# Fitting an antibody to an AraC/XylS-type helix-turn-helix domain

The surface covered by this antibody Fv was a patch of helices and connecting loops, with hydrophobic side chains set among charged and polar ones. It belonged to an HTH araC/xylS-type domain-containing protein. All structures and binding effects described here came from computation, not experiment.

Target sequence: MPEPLGERFAATREWALRRLGEPLTLEALARHAAVSPRTFSRRFLDDTGYTPMQWVMRARVDSARELLERSRRSVEQIAADVGLGTGANLRLHFQRILGTTPSEYRRTFARGEEP

Starting antibody: VH: EVQLQQSGPELVQPGASVKISCKTSGYSILFYAMHWVKQSHGKSLEWIGGISPLLNLISYKQSFKDKATLTVDKSSSTAYMELNSLTSEDSAVYYCATGLFEYWGQGTLVTVSA VL: DILLTQSPAILSVSPGERVSFSCRASQSVDDYLHWFQQRINGSPRLLIEYASTLASGIPSRFSGSGSGTDFTLTINSVESEDIADYYCQQTDSFRSTFGSGTKLEIK

A model of the two together, with the target as the first chain:
Amino acid sequence: MPEPLGERFAATREWALRRLGEPLTLEALARHAAVSPRTFSRRFLDDTGYTPMQWVMRARVDSARELLERSRRSVEQIAADVGLGTGANLRLHFQRILGTTPSEYRRTFARGEEP
Amino acid sequence: EVQLQQSGPELVQPGASVKISCKTSGYSILFYAMHWVKQSHGKSLEWIGGISPLLNLISYKQSFKDKATLTVDKSSSTAYMELNSLTSEDSAVYYCATGLFEYWGQGTLVTVSA
Amino acid sequence: DILLTQSPAILSVSPGERVSFSCRASQSVDDYLHWFQQRINGSPRLLIEYASTLASGIPSRFSGSGSGTDFTLTINSVESEDIADYYCQQTDSFRSTFGSGTKLEIK
Repeated sequence: MPEPLGERFAATREWALRRLGEPLTLEALARHAAVSPRTFSRRFLDDTGYTPMQWVMRARVDSARELLERSRRSVEQIAADVGLGTGANLRLHFQRILGTTPSEYRRTFARGEEP
Repeated sequence: EVQLQQSGPELVQPGASVKISCKTSGYSILFYAMHWVKQSHGKSLEWIGGISPLLNLISYKQSFKDKATLTVDKSSSTAYMELNSLTSEDSAVYYCATGLFEYWGQGTLVTVSA
Repeated sequence: DILLTQSPAILSVSPGERVSFSCRASQSVDDYLHWFQQRINGSPRLLIEYASTLASGIPSRFSGSGSGTDFTLTINSVESEDIADYYCQQTDSFRSTFGSGTKLEIK
């Protein structure tokens, strides 16, 4: 009977969440978890249902979503802050993942409107 | 290659409901958003709503809140839109589209008989 | 809702000609304006995103320009396969809207 292994990489996930604004490679995550990149990828997918880099992207978009709600930083500044580089890249991933644009999201939720 | 395959045409009576499917391949509906769009005969496109399963976000245009229901079945990689209480004004082609509107289904014609 | 007004309703040109499509928004949408092509009996196809960025797989004869309220889609040398309806879409507001469309006819 396979056990849930949510704690197996919890420390590495927390470590990564504190460093979203920095480069986060598969190799860096695997090194923190003290396993090979191949082993890390396989087990991480088994544990979470996402590849490590999909999981990082989700975390970055979610961080950007919070900054859009709580700050007046520009889309370009937010993209840099969360490790997505440019406003164009943030816009692309935000819309692909959440189905809305950063400007639309901010206008709706910074004004207190519900979707 | 991303492909969105919608269910076939529907001919239904007024007051009935219809559930349109949009089966995805090459596109993770576990991770990415999906939109639905209405096009009445000879008319422009009208956004109905969107669903983001990753964050459990479902949004509707206000006029469709009581008309449409969006769901996703992750195990079959299929998005669904259910339209209830159909009237002749609901006769249209309905499309599913990816989160960036880059890929669209082929459309599903719904005809509500008089 | 943000109204998108497309003009003209119909464009009729000869092959090889340059053609421009106009879309005006009732309020600023910054660069959150996109262009779609829809051939008869076909699904919409994304051409231009964010006013001026060419979508993947779209021929370079298509280009977009504008910001705020006035936007233009241009085909620099029309081909017969470009016979279609063309729509603009804004995603600046939560309730996305589409223009009424411009039909391109080729003589």

Antibody residues are marked HC (heavy chain) or LC (light chain), and unmarked residues are the target's. Numbering is sequential along each chain. Each step mutated the baseline, meaning the best design so far.

## The light-chain loops and heavy-chain aromatic contacts

Step 1 combined HC L55M and LC Y32F. HC Leu55 had rested against Leu98, while LC Tyr32 touched Arg91 and Thr101 and hydrogen-bonded to Ser103. Predicted affinity decreased. The variant could not be placed reliably, though losing the tyrosine hydroxyl was one plausible cost.

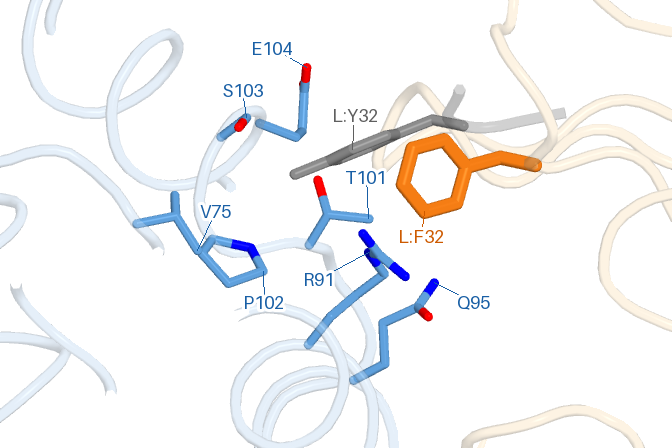
LC Y32F near Arg91, Thr101 and Ser103, with the old side chain gray, the new one orange and target residues blue. Each close-up shows one of several predicted models, with close polar atoms joined by dashes; the text goes by what most predictions agree on, which may be fewer bonds.

Step 2 tried LC Y32Q at the same tyrosine, with HC G99H at a glycine that grazed Gln95 and Arg96. The calculation disfavored the pair. No dependable structure emerged to distinguish the lost ring from the added bulk.

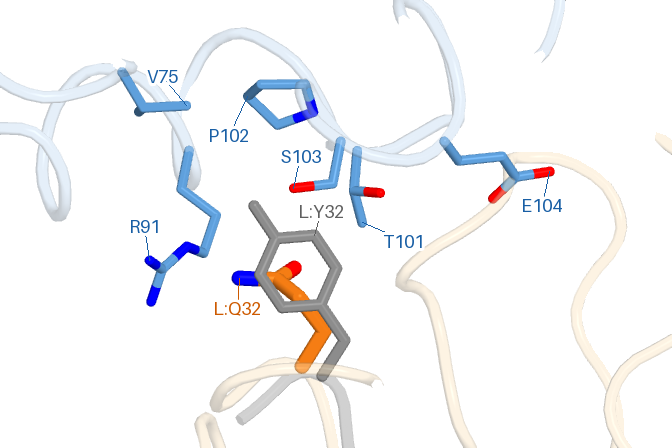
LC Y32Q overlaid on the earlier pose, near Arg91, Thr101 and Ser103.

Step 3 made HC F31V and LC D92Y. HC Phe31 had nestled among Tyr50, Gln54, Met57, Arg58 and Ile97, and LC Asp92 formed a salt bridge with Arg107. The modelled interaction got weaker. Valine may have underfilled the phenylalanine's site, but the geometry was uncertain.

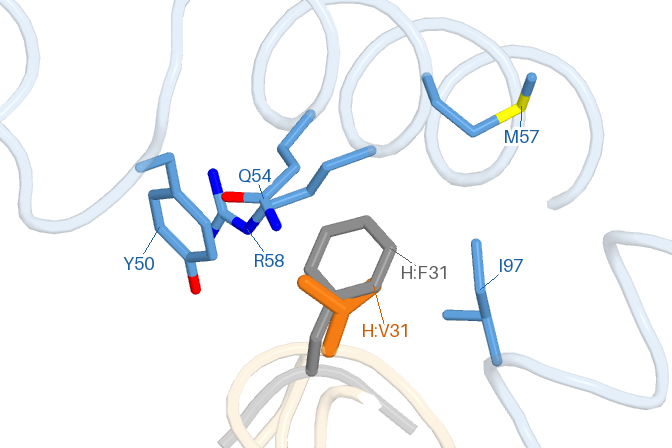
HC F31V among Tyr50, Gln54, Met57, Arg58 and Ile97.

Step 4 introduced LC S93Y, F94Y and R95W. LC Ser93 had brushed Glu104, LC Phe94 lay against Glu104 and Thr108, and LC Arg95 had no lasting target partner. The trio was computed to be unfavorable, with no trustworthy pose to explain why.

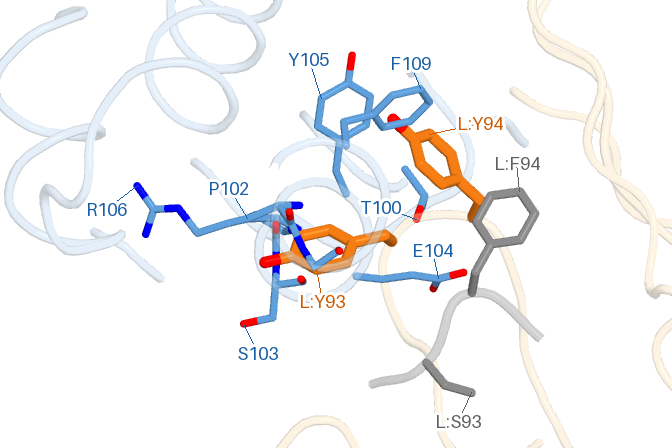
LC F94Y and S93Y overlaid on the earlier pose, near Glu104 and Arg107.

Step 5 paired LC F94W, at that same phenylalanine, with HC L30T, where leucine had skimmed Tyr50. Predicted affinity increased, and this became the baseline. The tryptophan contacted Thr100, Glu104 and Phe109, the threonine still only skimmed Tyr50, and HC Ala33 gained a backbone hydrogen bond to Ile97. The broader ring may have covered the surface better, although neither mutation was tested alone.

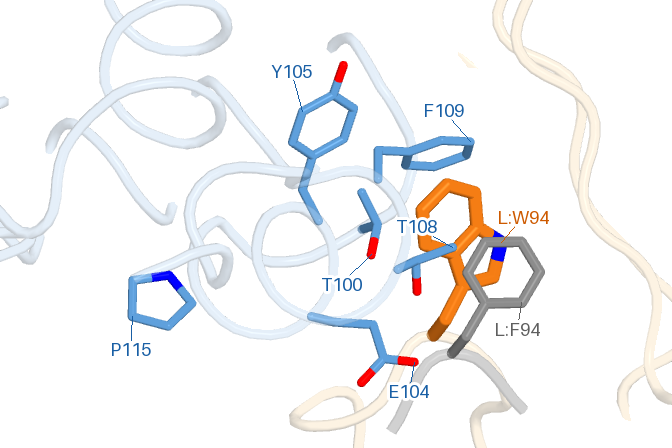
LC F94W beside Thr100, Glu104, Thr108 and Phe109.

## The heavy chain around Ile97 and Leu98

Step 6 made only HC F31I, replacing the ring seated between Tyr50, Arg58 and their neighbors. It was expected to reduce affinity. The pose was unresolved, but as with valine, a branched side chain probably substituted poorly for a flat aromatic face.

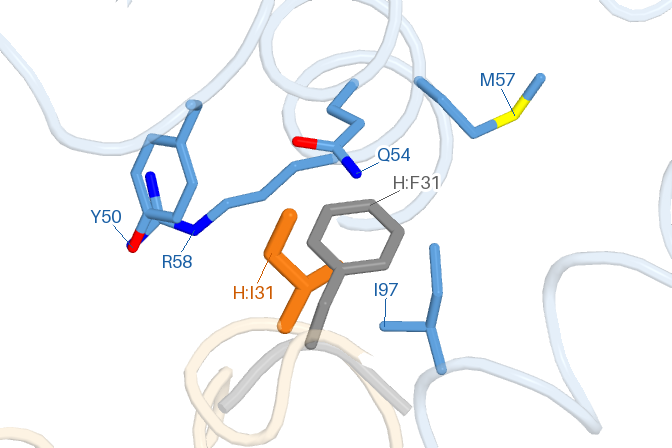
HC F31I among Tyr50, Gln54, Met57, Arg58 and Ile97.

Step 7 combined HC S28N, S52T and L54M. HC Ser28 had grazed Gln54, HC Ser52 hydrogen-bonded to the Ile97 backbone, and HC Leu54 touched Tyr50, Arg58 and Ile97. The calculation favored the set, which was carried forward. HC Asn28 hydrogen-bonded to Gln54 and HC Thr52 to the Leu98 backbone, while HC Met54 reached Val61, Asp62 and Leu98. These gains perhaps outweighed the loss of HC Ala33's bond to Ile97.

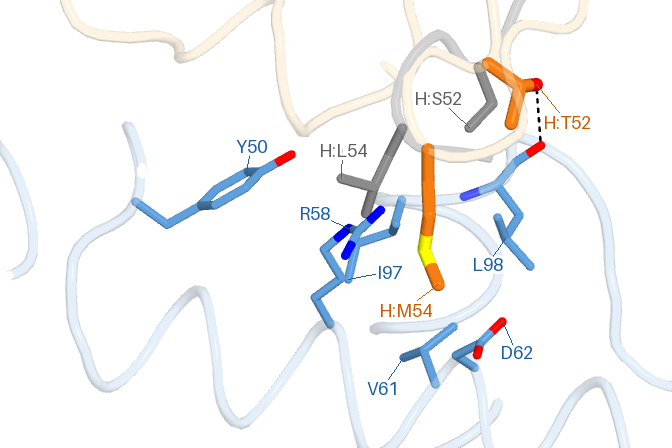
HC L54M and S52T near Arg58, Val61, Asp62 and Leu98.

Step 8 tested HC Y32E and T52W, replacing a tyrosine lying against Arg96 and Ile97 and the threonine bonded to Leu98. Predicted affinity decreased sharply. The glutamate scarcely reached Arg58 and Arg96, the tryptophan bonded to the Gly99 backbone, and HC Phe31 lost Gln54, Arg58 and Ile97. Together the mutations seemed to unseat that ring.

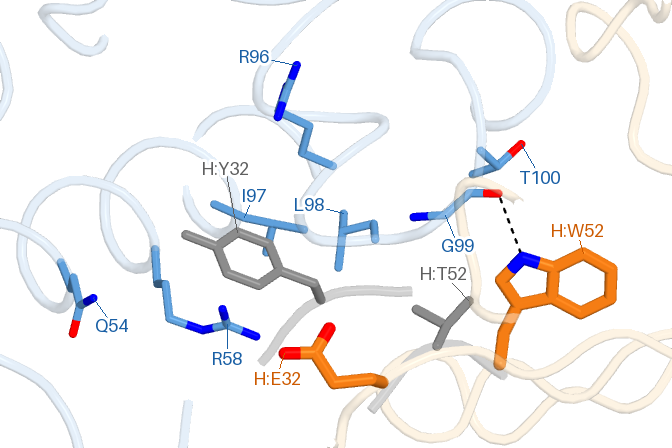
HC T52W and Y32E near Arg58, Arg96, Leu98 and Gly99.

Step 9 made HC A33Y, where alanine shared a backbone hydrogen bond with Arg96. The calculation strongly disfavored it and gave no reliable placement. Two backbones this close probably left little room for a ring.

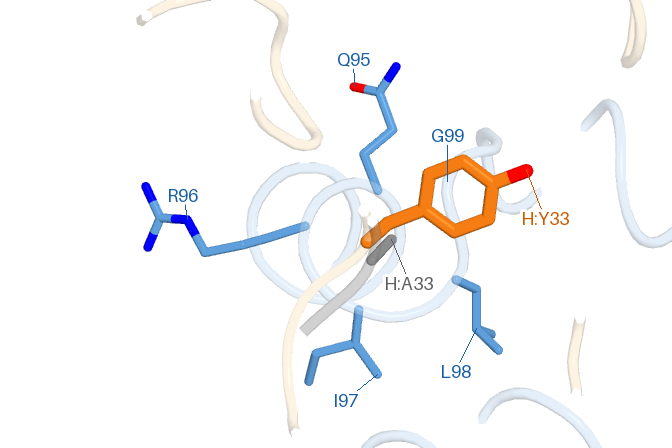
HC A33Y beside the target segment from Gln95 to Gly99.

## The light-chain edge

Step 10 brought LC D92G and S93N. The aspartate had held Arg107 through a salt bridge and a backbone hydrogen bond, while the serine lightly touched Glu104. The modelled interaction got stronger, and both were kept. The Arg107 bonds disappeared, but LC Asn93 settled against Glu104 and LC Trp94 hydrogen-bonded to Thr108. Glycine's flexibility may have let the loop fit more closely.

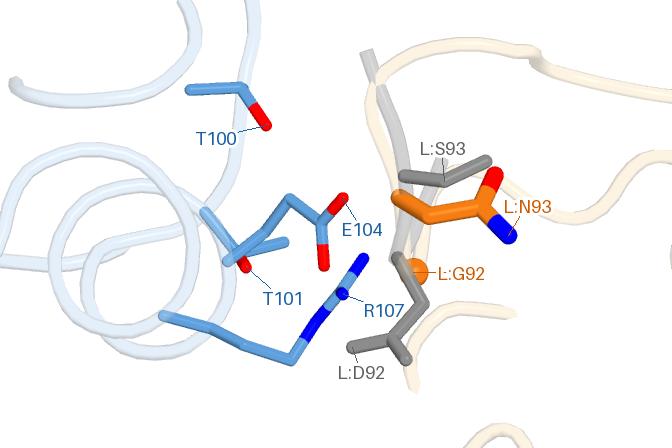
LC D92G and S93N near Thr101, Glu104 and Arg107.

Step 11 made LC T53N at a position without persistent target contact. It was expected to enhance affinity and joined the baseline. The asparagine found no partner either, so contacts did not explain the gain.

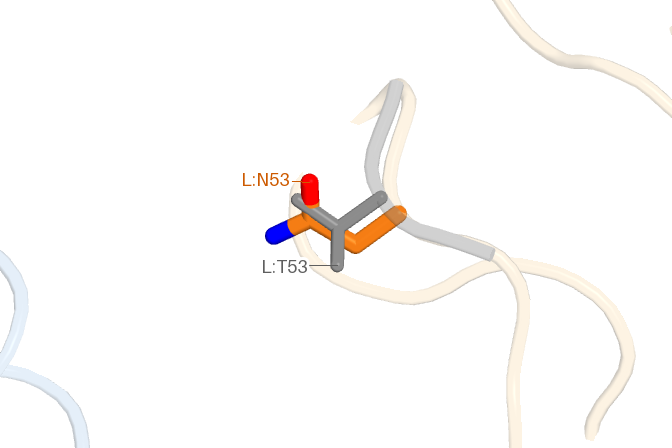
LC T53N, with no target residue close enough to draw.

## The first two heavy-chain loops and their surroundings

Step 12 combined HC Y27D, Y32F and L55F. HC Tyr27 had grazed Arg96, HC Tyr32 touched Arg96 and Ile97, and HC Leu55 met Arg65 and Leu98. Predicted affinity was essentially unchanged, so the baseline stayed. The aspartate hydrogen-bonded to Gln54, HC Phe32 retained Arg96, and HC Phe55 added Asp62. HC Met54 lost Val61 and Leu98, however, possibly cancelling the gains.

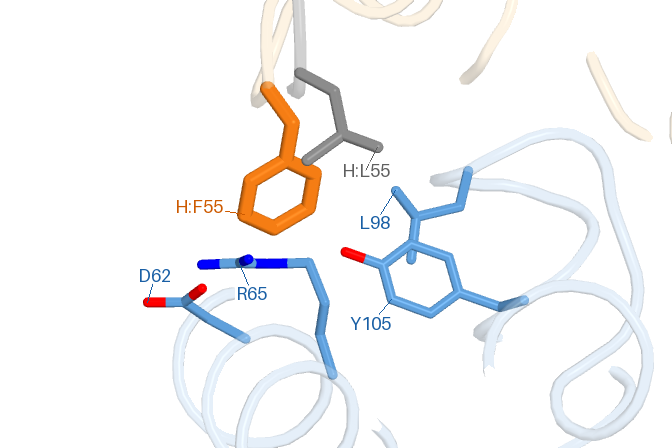
HC L55F near Asp62, Arg65, Leu98 and Tyr105.

Step 13 tried HC I58T and LC A55Q, at positions that did not consistently reach the target. The pair was computed to be about neutral and was not kept. Neither new residue engaged the target, which likely limited their effect.

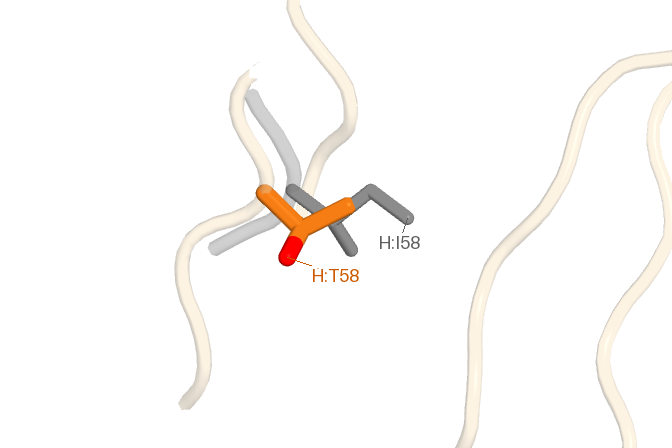
HC I58T, with no target residue within drawing range.

Step 14 made HC A33E and L55I, changing the alanine bonded to Arg96 and the leucine against Arg65 and Leu98. The modelled interaction got much weaker, and the pose was uncertain. Crowding at HC position 33 was again plausible, despite the nearby positive charge, but the isoleucine could also have contributed.

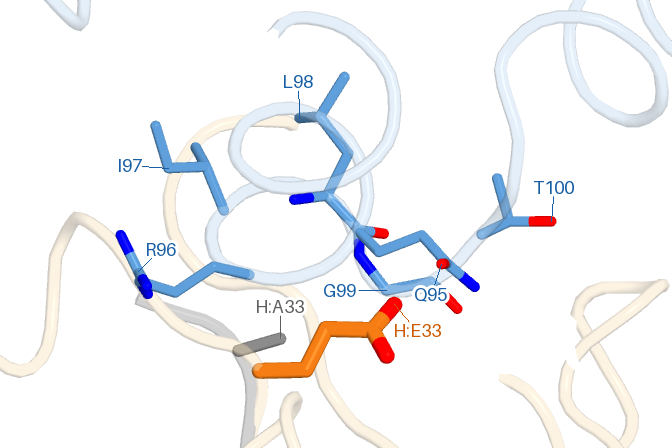
HC A33E overlaid on the earlier pose, near Arg96, Ile97 and Leu98.

Step 15 paired HC N56G with HC I58T, replacing two residues that lacked stable target contacts. The calculation favored this pair, making it the baseline. The glycine made no lasting contact and the threonine just brushed Pro115. Farther away, HC Asn28 and HC Thr30 engaged Tyr50, and HC Ala33 regained its bond to Ile97, although HC Tyr32 and HC Met54 lost touch with that residue. Glycine may have let the loops resettle, but its role was not isolated.

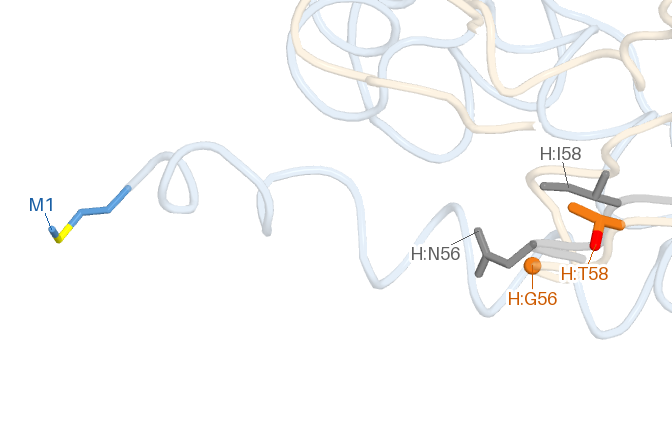
HC I58T and N56G, with the target's Met1.

Step 16 tested HC T52S and LC N93T. The threonine had hydrogen-bonded to the Leu98 backbone, and the asparagine lay against Glu104. Predicted affinity decreased steeply. HC Ser52 still touched Leu98 but lacked the bond, while LC Thr93 hardly reached Glu104. Threonine's methyl group may have helped orient the hydroxyl at HC position 52, though either loss could have mattered.

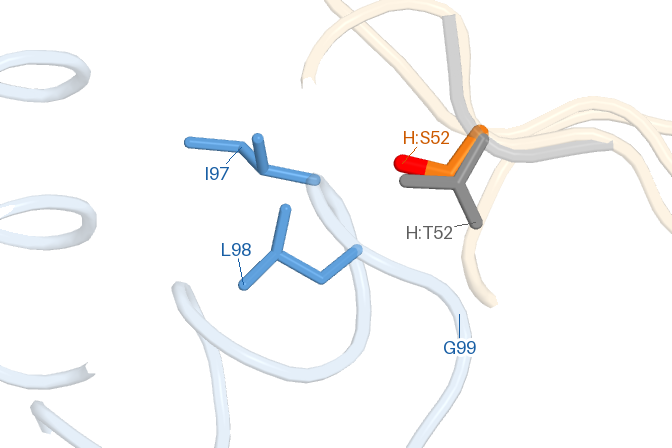
HC T52S beside Ile97, Leu98 and Gly99.

Step 17 made HC A33Y on the current baseline, where the alanine's backbone bonded to both Arg96 and Ile97. It was computed to be highly unfavorable. No credible pose emerged, but the repeated result suggested that space remained tight.

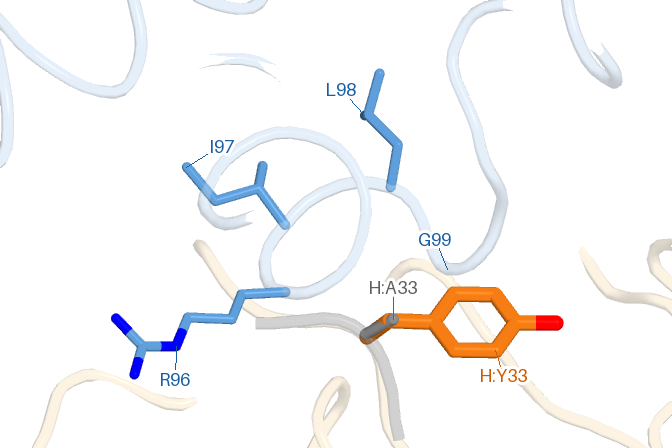
HC A33Y overlaid on the earlier pose, beside Arg96 through Gly99.

Step 18 combined HC N28I and LC G92A. The asparagine had bonded to the Gly49 backbone and touched Tyr50, while the glycine skimmed Thr101 and Glu104. The modelled interaction stayed about as strong, and the baseline was retained. HC Ile28 kept Tyr50 but lost the hydrogen bond, perhaps offset by a new one from the LC Ala92 backbone to Thr101.

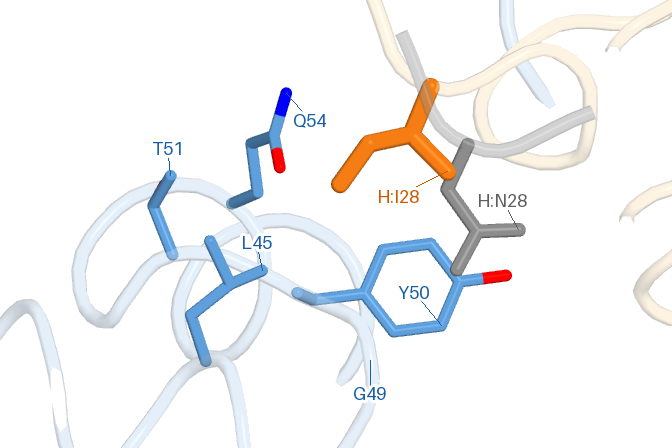
HC N28I near Gly49, Tyr50 and Gln54.

## The whole interface

The best design came from step 15, with predicted affinity far above the start and a confidently modelled interface. It carried HC S28N, L30T, S52T, L54M, N56G and I58T, plus LC T53N, D92G, S93N and F94W.

Final antibody: VH: EVQLQQSGPELVQPGASVKISCKTSGYNITFYAMHWVKQSHGKSLEWIGGITPMLGLTSYKQSFKDKATLTVDKSSSTAYMELNSLTSEDSAVYYCATGLFEYWGQGTLVTVSA VL: DILLTQSPAILSVSPGERVSFSCRASQSVDDYLHWFQQRINGSPRLLIEYASNLASGIPSRFSGSGSGTDFTLTINSVESEDIADYYCQQTGNWRSTFGSGTKLEIK

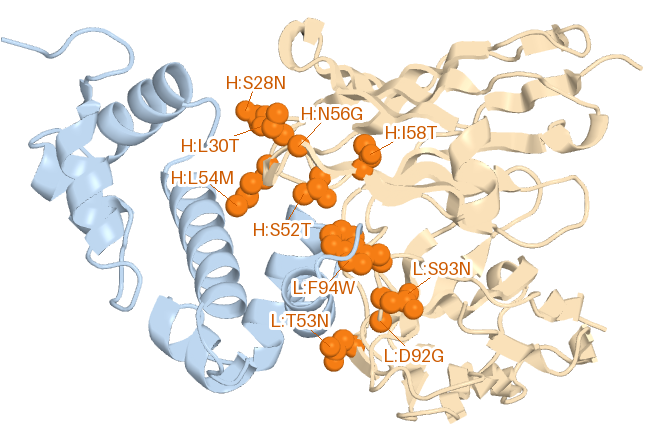
The final complex, with the target pale blue, the antibody pale orange and mutated side chains as orange spheres.

On the heavy chain, the predictions favored aromatic HC Phe31 between Tyr50 and Ile97, and small HC Ala33 against the backbone of Arg96 and Ile97. Around these they favored hydrogen bonds from HC Asn28, HC Thr30 and HC Thr52, with flexible, hydrophobic HC Met54 beside Leu98.

On the light chain, they favored keeping LC Tyr32 against Arg91 and Thr101, and placing flexible LC Gly92, polar LC Asn93 and broad LC Trp94 near Glu104. Most of these preferences, on both chains, came from grouped mutations and remained tentative individually.

The calculations argued most clearly against bulk at HC position 33 and a branched aliphatic residue at HC position 31. Both variants that replaced HC Thr52 were also strongly disfavored, though each carried a second mutation.